The target was the bacterial dissimilatory-type sulfite reductase, subunit gamma.

Target sequence: MNGFHESQERTGDGRQTTRVVAGKEIVFDDEGFLWRPEDWTEEVGRALASESGMEVLDDARWSVIRFLREYYAYHGRAPMNRDLKAGLGMSLMDLEALFPGGIRKGARRIAGLPNPRSCT

Starting nanobody sequence: AVQLQASGGGFVQPGGSLRLSCAASGFDNRPFLMGWFRQAPGKEREFVSSIFVVGGTTNYADSVKGRFTISRDNSKNTVYLQMNSLRAEDTATYYCAKIRYTVSGGPYYYWGQGTQVTVSS

Folding the sequences together gives this model.
């Protein structure tokens, strides 16, 4: 499969793309994060993980994904590393070993949360 | 003020079961976690399990997955830890905690008193 080129005229100022993931039309920003967290399903999460080279989401990875989503649903922001330690008992090193791209670029994207560059 | 009361500890043989309870006064529906932690002599306190009180999502340390189950009864403001297939390594003082997150800070821990679990062969 030959490569494809992203437009270099695209900026980060709200540009959206739509593609089909797990049989569903999903809107993404220019860095591959879901535009709307409510469009996420577990099947979408599995598909995003597969795109990142994660063939199987084990219980540990699912624990992180579900924590991120429930935390976001109630707080309107993603948890920080210390919040994850408190709720999951995982060190930063444990968390980074589970996700290529780390928490910010890996786990948040797979969990369907907004791009961290807009987080407080 | 939140007050936490952990109970249900005791002595048990390997392979046995115990059920811990953590009753909280001042419990409400605000988003927070309830967690179980344990501390063996000479060791640091370690995470065992947690539950989001409203949404119900549960989490477990790898060492207890498949053996321990956290649950809640919001009508009684109580969280439970069902501990099955107990091993000598589970011997510790068990503590419950309320873990609260805010927009500007956190996590904030509110600790209960501990209850001793001893698994002896």
């Amino acid at each position: 499969m030959n490569g494809f080129h992203e437009s270099q005229e695209r900026t980060g100022d709200g540009r959206q793309t739509t593609r089909v993931v797990a049989g569903k039309e999903i809107v993404f920003d220019d860095e591959g994060f879901l535009w709307r967290p409510e469009d996420w399903t577990e099947e979408v999460g599995r598909a995003l993980a597969s795109e990142s080279g994660m063939e199987v989401l084990d219980d540990a990875r699912w624990s992180v994904i579900r924590f991120l989503r429930e935390y976001y649903a109630y707080h309107g922001r993603a948890p920080m590393n210390r919040d994850l330690k408190a709720g999951l008992g995982m060190s930063l090193m444990d968390l980074e070993a589970l996700f290529p791209g780390g928490i910010r670029k890996g786990a948040r994207r797979i969990a369907g949360l907004p791009n961290p560059r807009s987080c407080t | 003020a939140v007050q936490l009361q952990a109970s249900g500890g005791g002595f048990v043989q390997p392979g046995g079961s115990l059920r811990l309870s953590c009753a909280a006064s001042g419990f409400d529906n605000r988003p927070f976690l309830m967690g179980w932690f344990r501390q063996a002599p000479g060791k640091e306190r370690e995470f065992v399990s947690s539950i989001f009180v409203v949404g119900g999502t549960t989490n477990y340390a790898d060492s207890v997955k498949g053996r321990f189950t956290i649950s809640r009864d919001n009508s009684k403001n109580t969280v439970y830890l069902q501990m099955n297939s107990l091993r000598a390594e589970d011997t510790a003082t068990y503590y419950c905690a309320k873990i609260r997150y805010t927009v500007s800070g956190g996590p904030y821990y509110y600790w209960g008193q501990g209850t001793q679990v001893t698994v002896s062969s």

All structures and binding changes described here were computed by a model, and none was measured.

## Trial 1

With binder glycine 55 to histidine, glycine 56 to lysine, valine 103 to aspartate and tyrosine 109 to phenylalanine, affinity was estimated to be lower than that of the starting design, which remained the incumbent. The Gly55 backbone had hydrogen-bonded to target Glu70. The variant could not be placed reliably, but two bulky side chains may have disturbed this CDR2 turn.

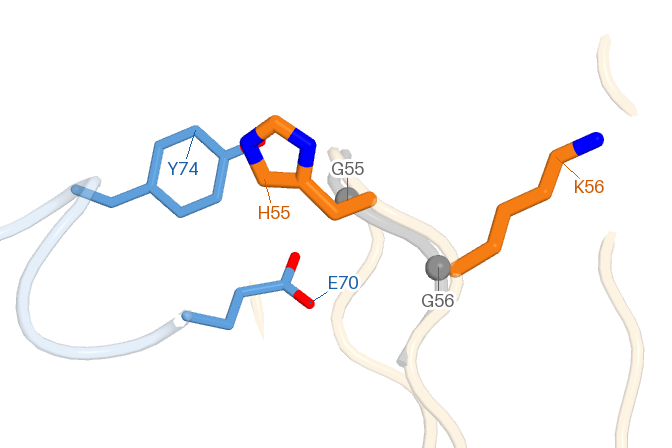
Glycine 55 to histidine and glycine 56 to lysine, overlaid on the earlier pose by target Glu70 and Tyr74, with old side chains gray, new ones orange and target residues blue. Only one of the repeated predictions is pictured each time, with dashes for its possible hydrogen bonds; a bond that most other predictions lack is treated as absent in the text.

## Trial 2

Per the model, binder glycine 55 to serine, threonine 57 to serine, valine 103 to alanine and tyrosine 109 to aspartate probably lowered affinity. Thr57 had bonded to target Glu70 through backbone and side chain, and Tyr109 had rested on target Ala86. No dependable pose emerged, though aspartate would plausibly cover that alanine's methyl group less well than a ring.

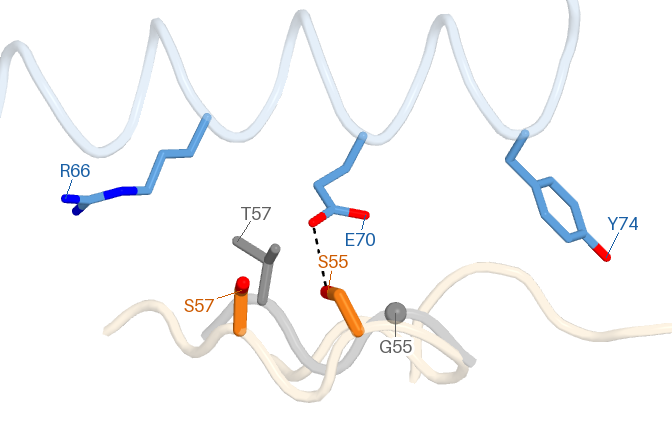
Threonine 57 to serine and glycine 55 to serine, with target Arg66, Glu70 and Tyr74.

## Trial 3

Checked in silico, binder phenylalanine 32 to aspartate, glycine 55 to serine, threonine 102 to aspartate and valine 103 to serine looked like an upgrade, and the variant became the incumbent. Phe32 had lacked a steady partner, whereas Asp32 hydrogen-bonded to target His75. Ser55 reached target Glu70 with its hydroxyl, and Asp102 kept the backbone bond to target Arg77, whose positive charge may suit an acid. Together these apparently outweighed the loss of binder Pro31's packing on target Tyr74 and binder Thr57's backbone bond to Glu70.

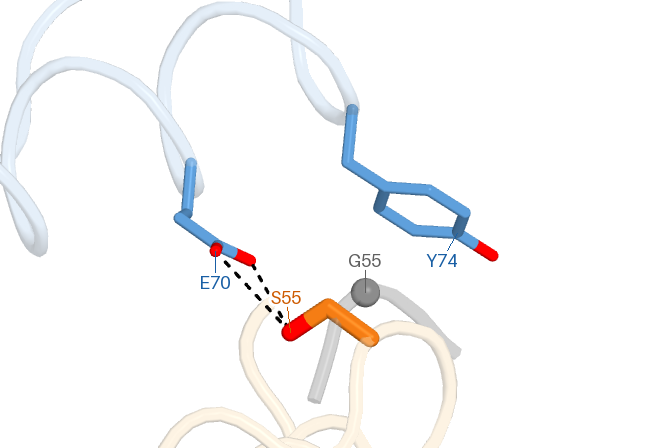
Glycine 55 to serine, with target Glu70 and Tyr74.

## Trial 4

As for arginine 30 to glycine, serine 55 to glycine, serine 104 to aspartate and glycine 106 to proline, the binder was predicted to bind about as well as before, so the incumbent stayed. The backbones of binder residues 55 to 57 all gained bonds to target Glu70, while binder Asp102 lost its bond to target Arg77. The effects may have cancelled.

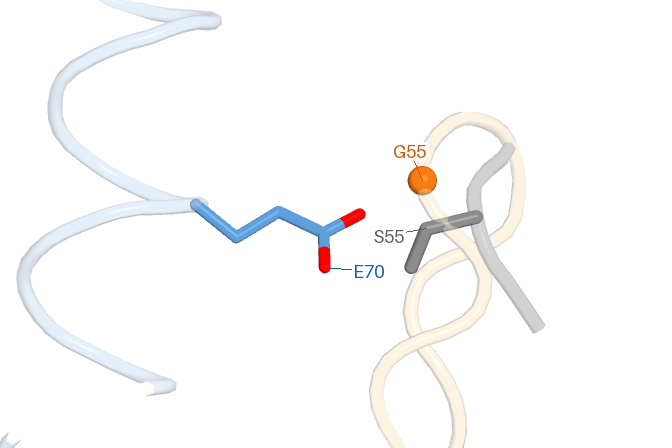
Serine 55 to glycine, with target Glu70.

## Trial 5

The variant with binder leucine 33 to isoleucine, serine 50 to threonine, phenylalanine 52 to arginine and serine 55 to threonine, modelled with the target, seemed a much weaker binder. Phe52 had lain against target Phe67 and Glu70, and Ser50 had bonded to the target's Gly87 backbone. The new pose was uncertain, but a charged arginine probably replaced the ring's packing poorly.

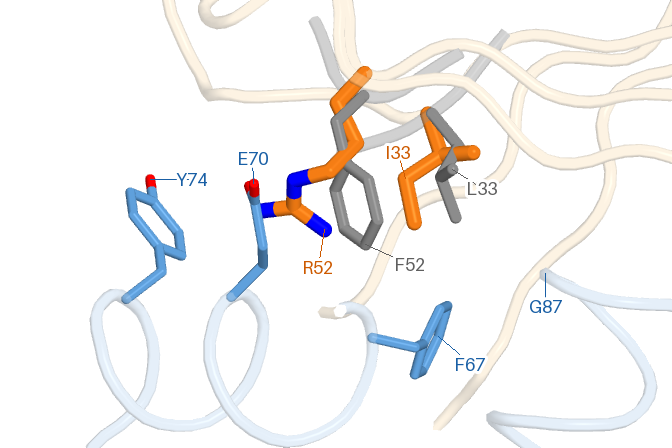
Phenylalanine 52 to arginine and leucine 33 to isoleucine, overlaid on the earlier pose by target Phe67, Glu70 and Gly87.

## Trial 6

With binder serine 103 to aspartate and proline 107 to glutamine, estimated affinity fell far below the incumbent's. Ser103 had only grazed target Arg77, while Pro107 had sat against target Arg82 and Ala86. Glutamine may be too long for that spot, although there was no reliable pose to show it and the aspartate could also have contributed.

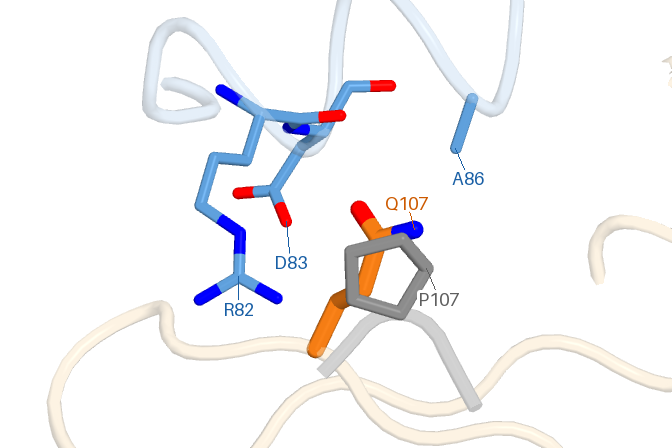
Proline 107 to glutamine, with target Arg82, Asp83 and Ala86.

## Trial 7

According to the model, binder arginine 30 to tyrosine and tyrosine 101 to arginine probably reduced affinity. Tyr101 had packed against target Phe67, Tyr71 and Asp83 and bonded to the Asp83 backbone. The nanobody now docked differently, with Arg101 against target Tyr72, Ala73 and Gly76, and Tyr30 against target Trp40, Glu42 and Arg66. The shift suggested that the original aromatic site disfavored a charged occupant.

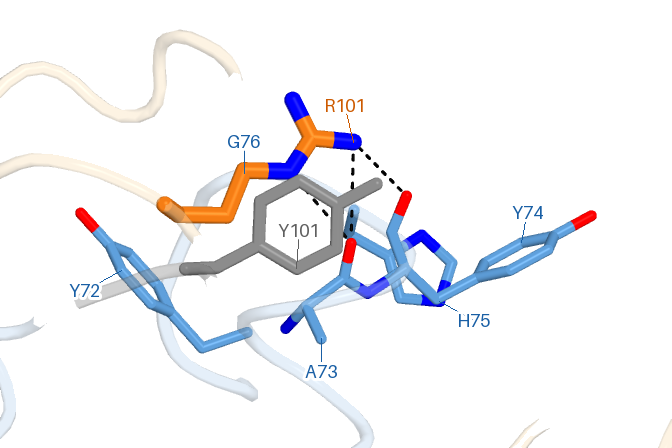
Tyrosine 101 to arginine, with the old binder overlaid on the new pose by target Tyr72 through Gly76.

## Trial 8

In silico, binder aspartate 32 to glutamine, phenylalanine 52 to asparagine, aspartate 102 to glutamate and glycine 105 to glutamine looked like a large downgrade. The old residues had supplied bonds to target His75 and Arg77 and packing against target Phe67. No trustworthy complex was obtained, but trading the ring at 52 for a small amide was one plausible cause.

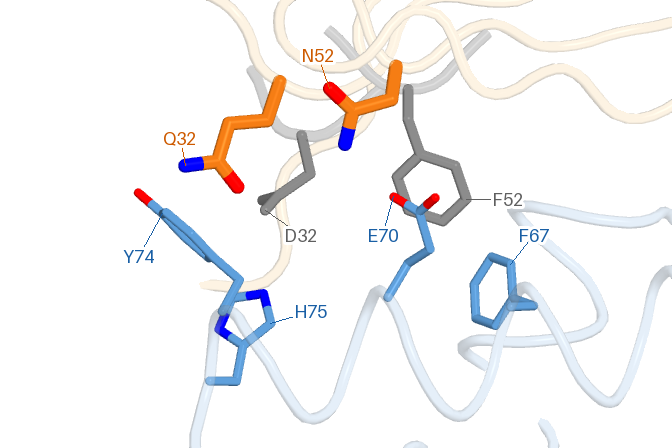
Phenylalanine 52 to asparagine and aspartate 32 to glutamine, overlaid on the earlier pose by target Phe67, Glu70 and His75.

## Trial 9

After leucine 33 to phenylalanine, phenylalanine 52 to aspartate, tyrosine 101 to arginine and proline 107 to lysine, the binder ended up with far worse predicted binding and no settled pose. Both binder rings that had packed against target Phe67 gave way to charged groups, and Asp52 may also have repelled target Glu70.

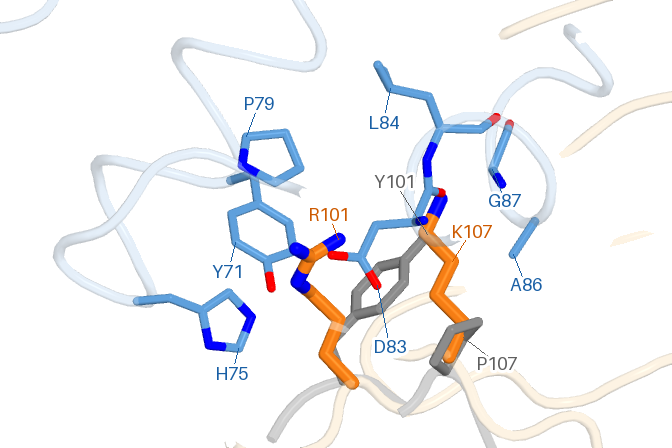
Tyrosine 101 to arginine and proline 107 to lysine, overlaid on the earlier pose by target Tyr71, Asp83 and Ala86.

## Trial 10

Modelled in complex, the variant with binder tyrosine 101 to leucine and serine 103 to valine was seemingly stronger, and it became the incumbent. Leu101 still met target Tyr71 and Asp83, but lost the Phe67 contact and the hydrogen bond. Val103 had no steady partner, and binder Asp102 exchanged its bond to target Arg77 for packing against target His75. These contacts did not readily explain the gain.

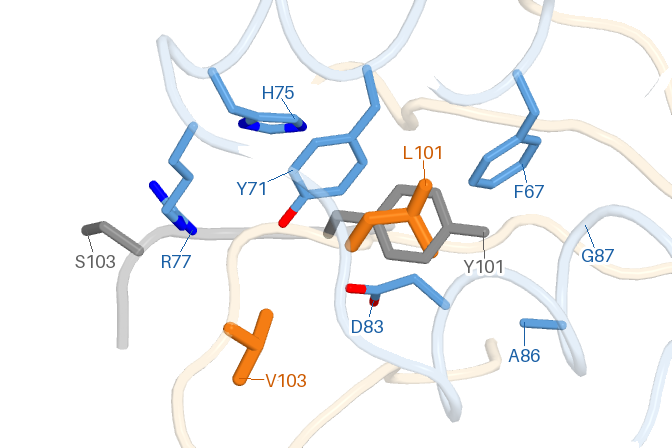
Tyrosine 101 to leucine and serine 103 to valine, with target Phe67, Tyr71, Arg77 and Asp83.

## Trial 11

For binder serine 50 to arginine, valine 54 to leucine, isoleucine 99 to threonine and tyrosine 109 to isoleucine, affinity was estimated to be much lower than the incumbent's. Ser50 had bonded to the backbone of target Gly87, and Tyr109 had covered neighboring Ala86. So close an approach probably left little room for arginine, though the variant's placement was unresolved.

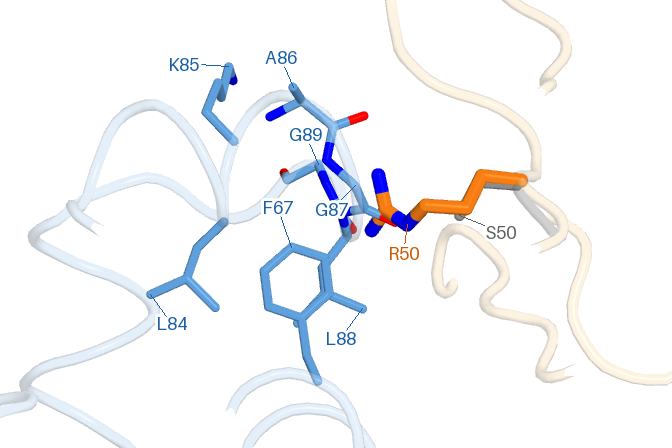
Serine 50 to arginine, overlaid on the earlier pose by target Phe67 and Leu84 through Gly89.

## Trial 12

Per the model, binder serine 55 to glycine, leucine 101 to phenylalanine, glycine 105 to serine and proline 107 to alanine probably boosted affinity, and all were carried forward. Phe101 contacted target Phe67, Tyr71, His75 and Asp83, and its backbone bonded to target Arg77, suggesting that a ring filled this site better than leucine. Ala107, which has the amide hydrogen that proline lacks, made backbone bonds to target Arg82 and Asp83.

Ser105 kept a backbone bond to Arg82, and Gly55 bonded to target Glu70 through its backbone. Binder Phe47 and Ile99 also settled onto target Ala86, and binder Ser50 onto target Gly87, while binder Asp102 left His75. No single substitution could be credited.

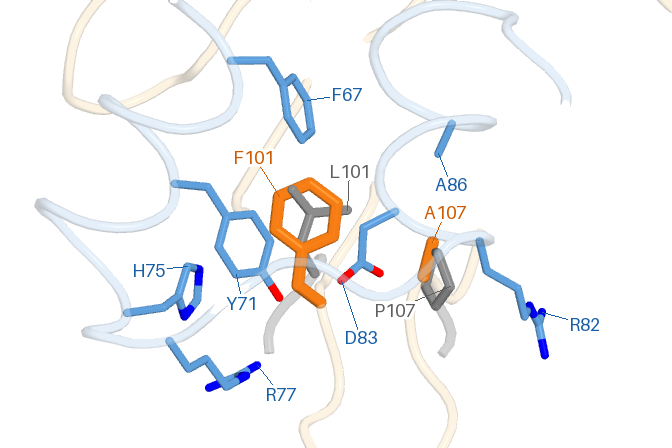
Leucine 101 to phenylalanine and proline 107 to alanine, with target Phe67, Tyr71, His75, Arg82 and Asp83.

## Trial 13

Checked computationally, binder valine 53 to alanine, threonine 57 to aspartate, phenylalanine 101 to tyrosine and alanine 107 to proline looked like a major downgrade, without a credible pose. Proline would be expected to disrupt the backbone bonding at 107, yet earlier incumbents had carried both Pro107 and Tyr101. That cast suspicion on the other substitutions, especially Asp57, which put an acid where threonine had bonded to target Glu70.

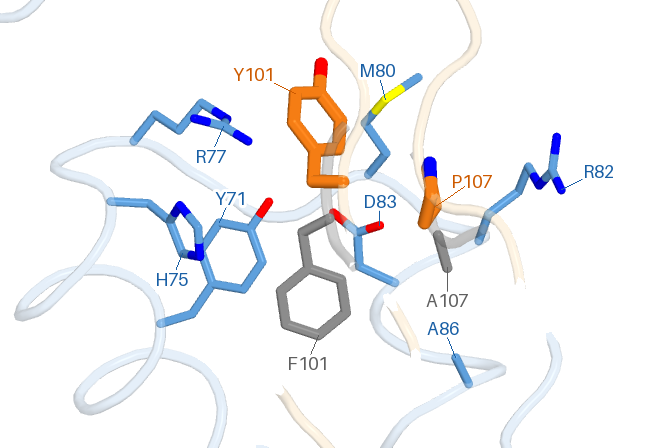
Phenylalanine 101 to tyrosine and alanine 107 to proline, overlaid on the earlier pose by target Tyr71, Arg82 and Asp83.

## Trial 14

As for aspartate 32 to arginine, phenylalanine 52 to asparagine, glycine 56 to arginine and phenylalanine 101 to threonine, the binder was predicted to bind far worse. Neither arginine found a steady partner, where their predecessors had bonded to target His75 and Glu70. The nanobody moved, with Asn52 bonding to the backbone of target Gly53 and Thr101 meeting target Asp58, Ala60 and Leu98. Losing both rings probably released it from target Phe67.

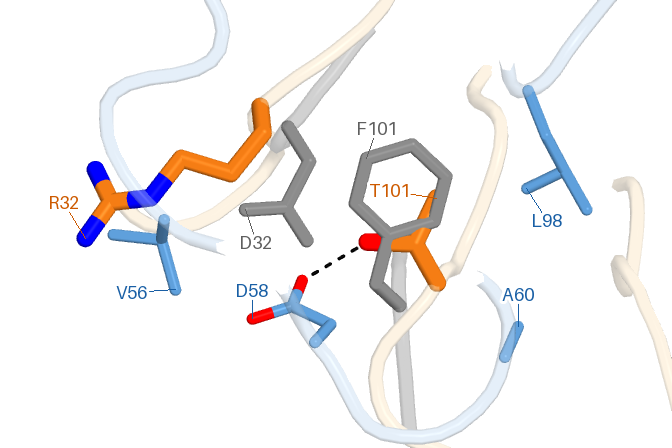
Phenylalanine 101 to threonine and aspartate 32 to arginine, with the old binder overlaid on the new pose by target Asp58, Ala60 and Leu98.

## Trial 15

The modelled variant with binder aspartate 32 to tyrosine, phenylalanine 52 to tyrosine, serine 105 to aspartate and glycine 106 to asparagine appeared much weaker. It gave up the carboxylate that had bonded to target His75, added a hydroxyl to the ring against target Phe67, and altered the loop beside target Arg82. With no reliable structure, the cause stayed unclear.

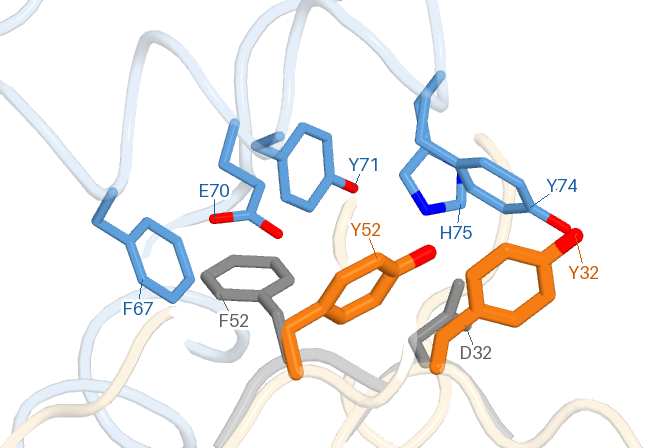
Phenylalanine 52 to tyrosine and aspartate 32 to tyrosine, overlaid on the earlier pose by target Phe67, Glu70 and His75.

## Trial 16

With binder arginine 30 to histidine, aspartate 32 to isoleucine, serine 50 to lysine and phenylalanine 52 to arginine, affinity was estimated to be far below the incumbent's. Isoleucine's side chain could not keep the hydrogen bond to target His75. The pose was again uncertain, but long cationic side chains probably fitted poorly against target Gly87 and Phe67.

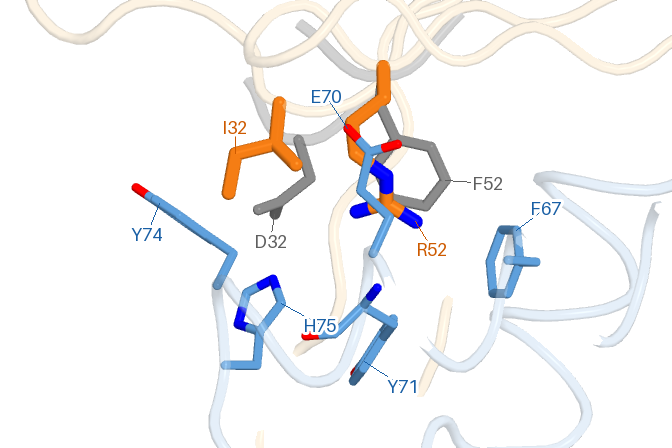
Phenylalanine 52 to arginine and aspartate 32 to isoleucine, overlaid on the earlier pose by target Phe67, Glu70 and His75.

## What the predictions favor

The trial 12 variant was the best overall, with a confidently modelled interface and far better predicted binding than the start. Its net substitutions were phenylalanine 32 to aspartate, tyrosine 101 to phenylalanine, threonine 102 to aspartate, glycine 105 to serine and proline 107 to alanine.

Final sequence: AVQLQASGGGFVQPGGSLRLSCAASGFDNRPDLMGWFRQAPGKEREFVSSIFVVGGTTNYADSVKGRFTISRDNSKNTVYLQMNSLRAEDTATYYCAKIRFDVSSGAYYYWGQGTQVTVSS

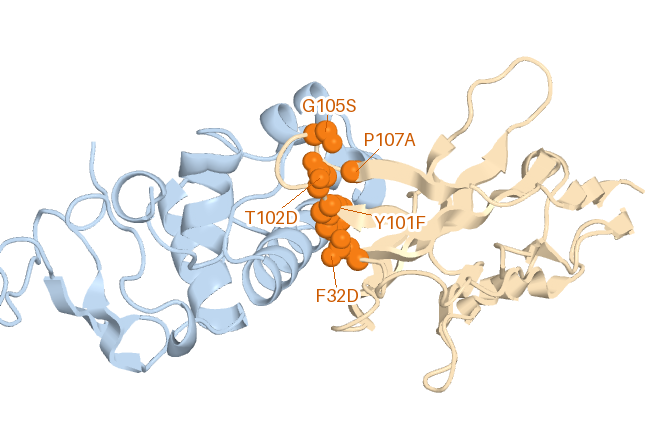
The final complex, with the target pale blue, the binder pale orange and side chains that differ from the start as orange spheres.

Because substitutions always came in groups, each positional preference is an inference. The predictions favored phenylalanines at binder positions 52 and 101, both against target Phe67, although leucine also served at 101. Around them, they favored small residues that allow close hydrogen bonding: glycine or serine at 55, Gly56 and Thr57 at target Glu70, Ser50 at target Gly87, and Ser105 and Ala107 at target Arg82. Binder Asp32 supplied a polar partner for target His75, while binder Phe47, Ile99 and Tyr109 gave nonpolar cover to target Ala86.

The predictions argued against replacing binder Phe52, since every variant that did so fared far worse. They also disfavored long side chains at 50, 56 and 107, arginine or threonine at 101, and aspartate at 57, 103 or 109.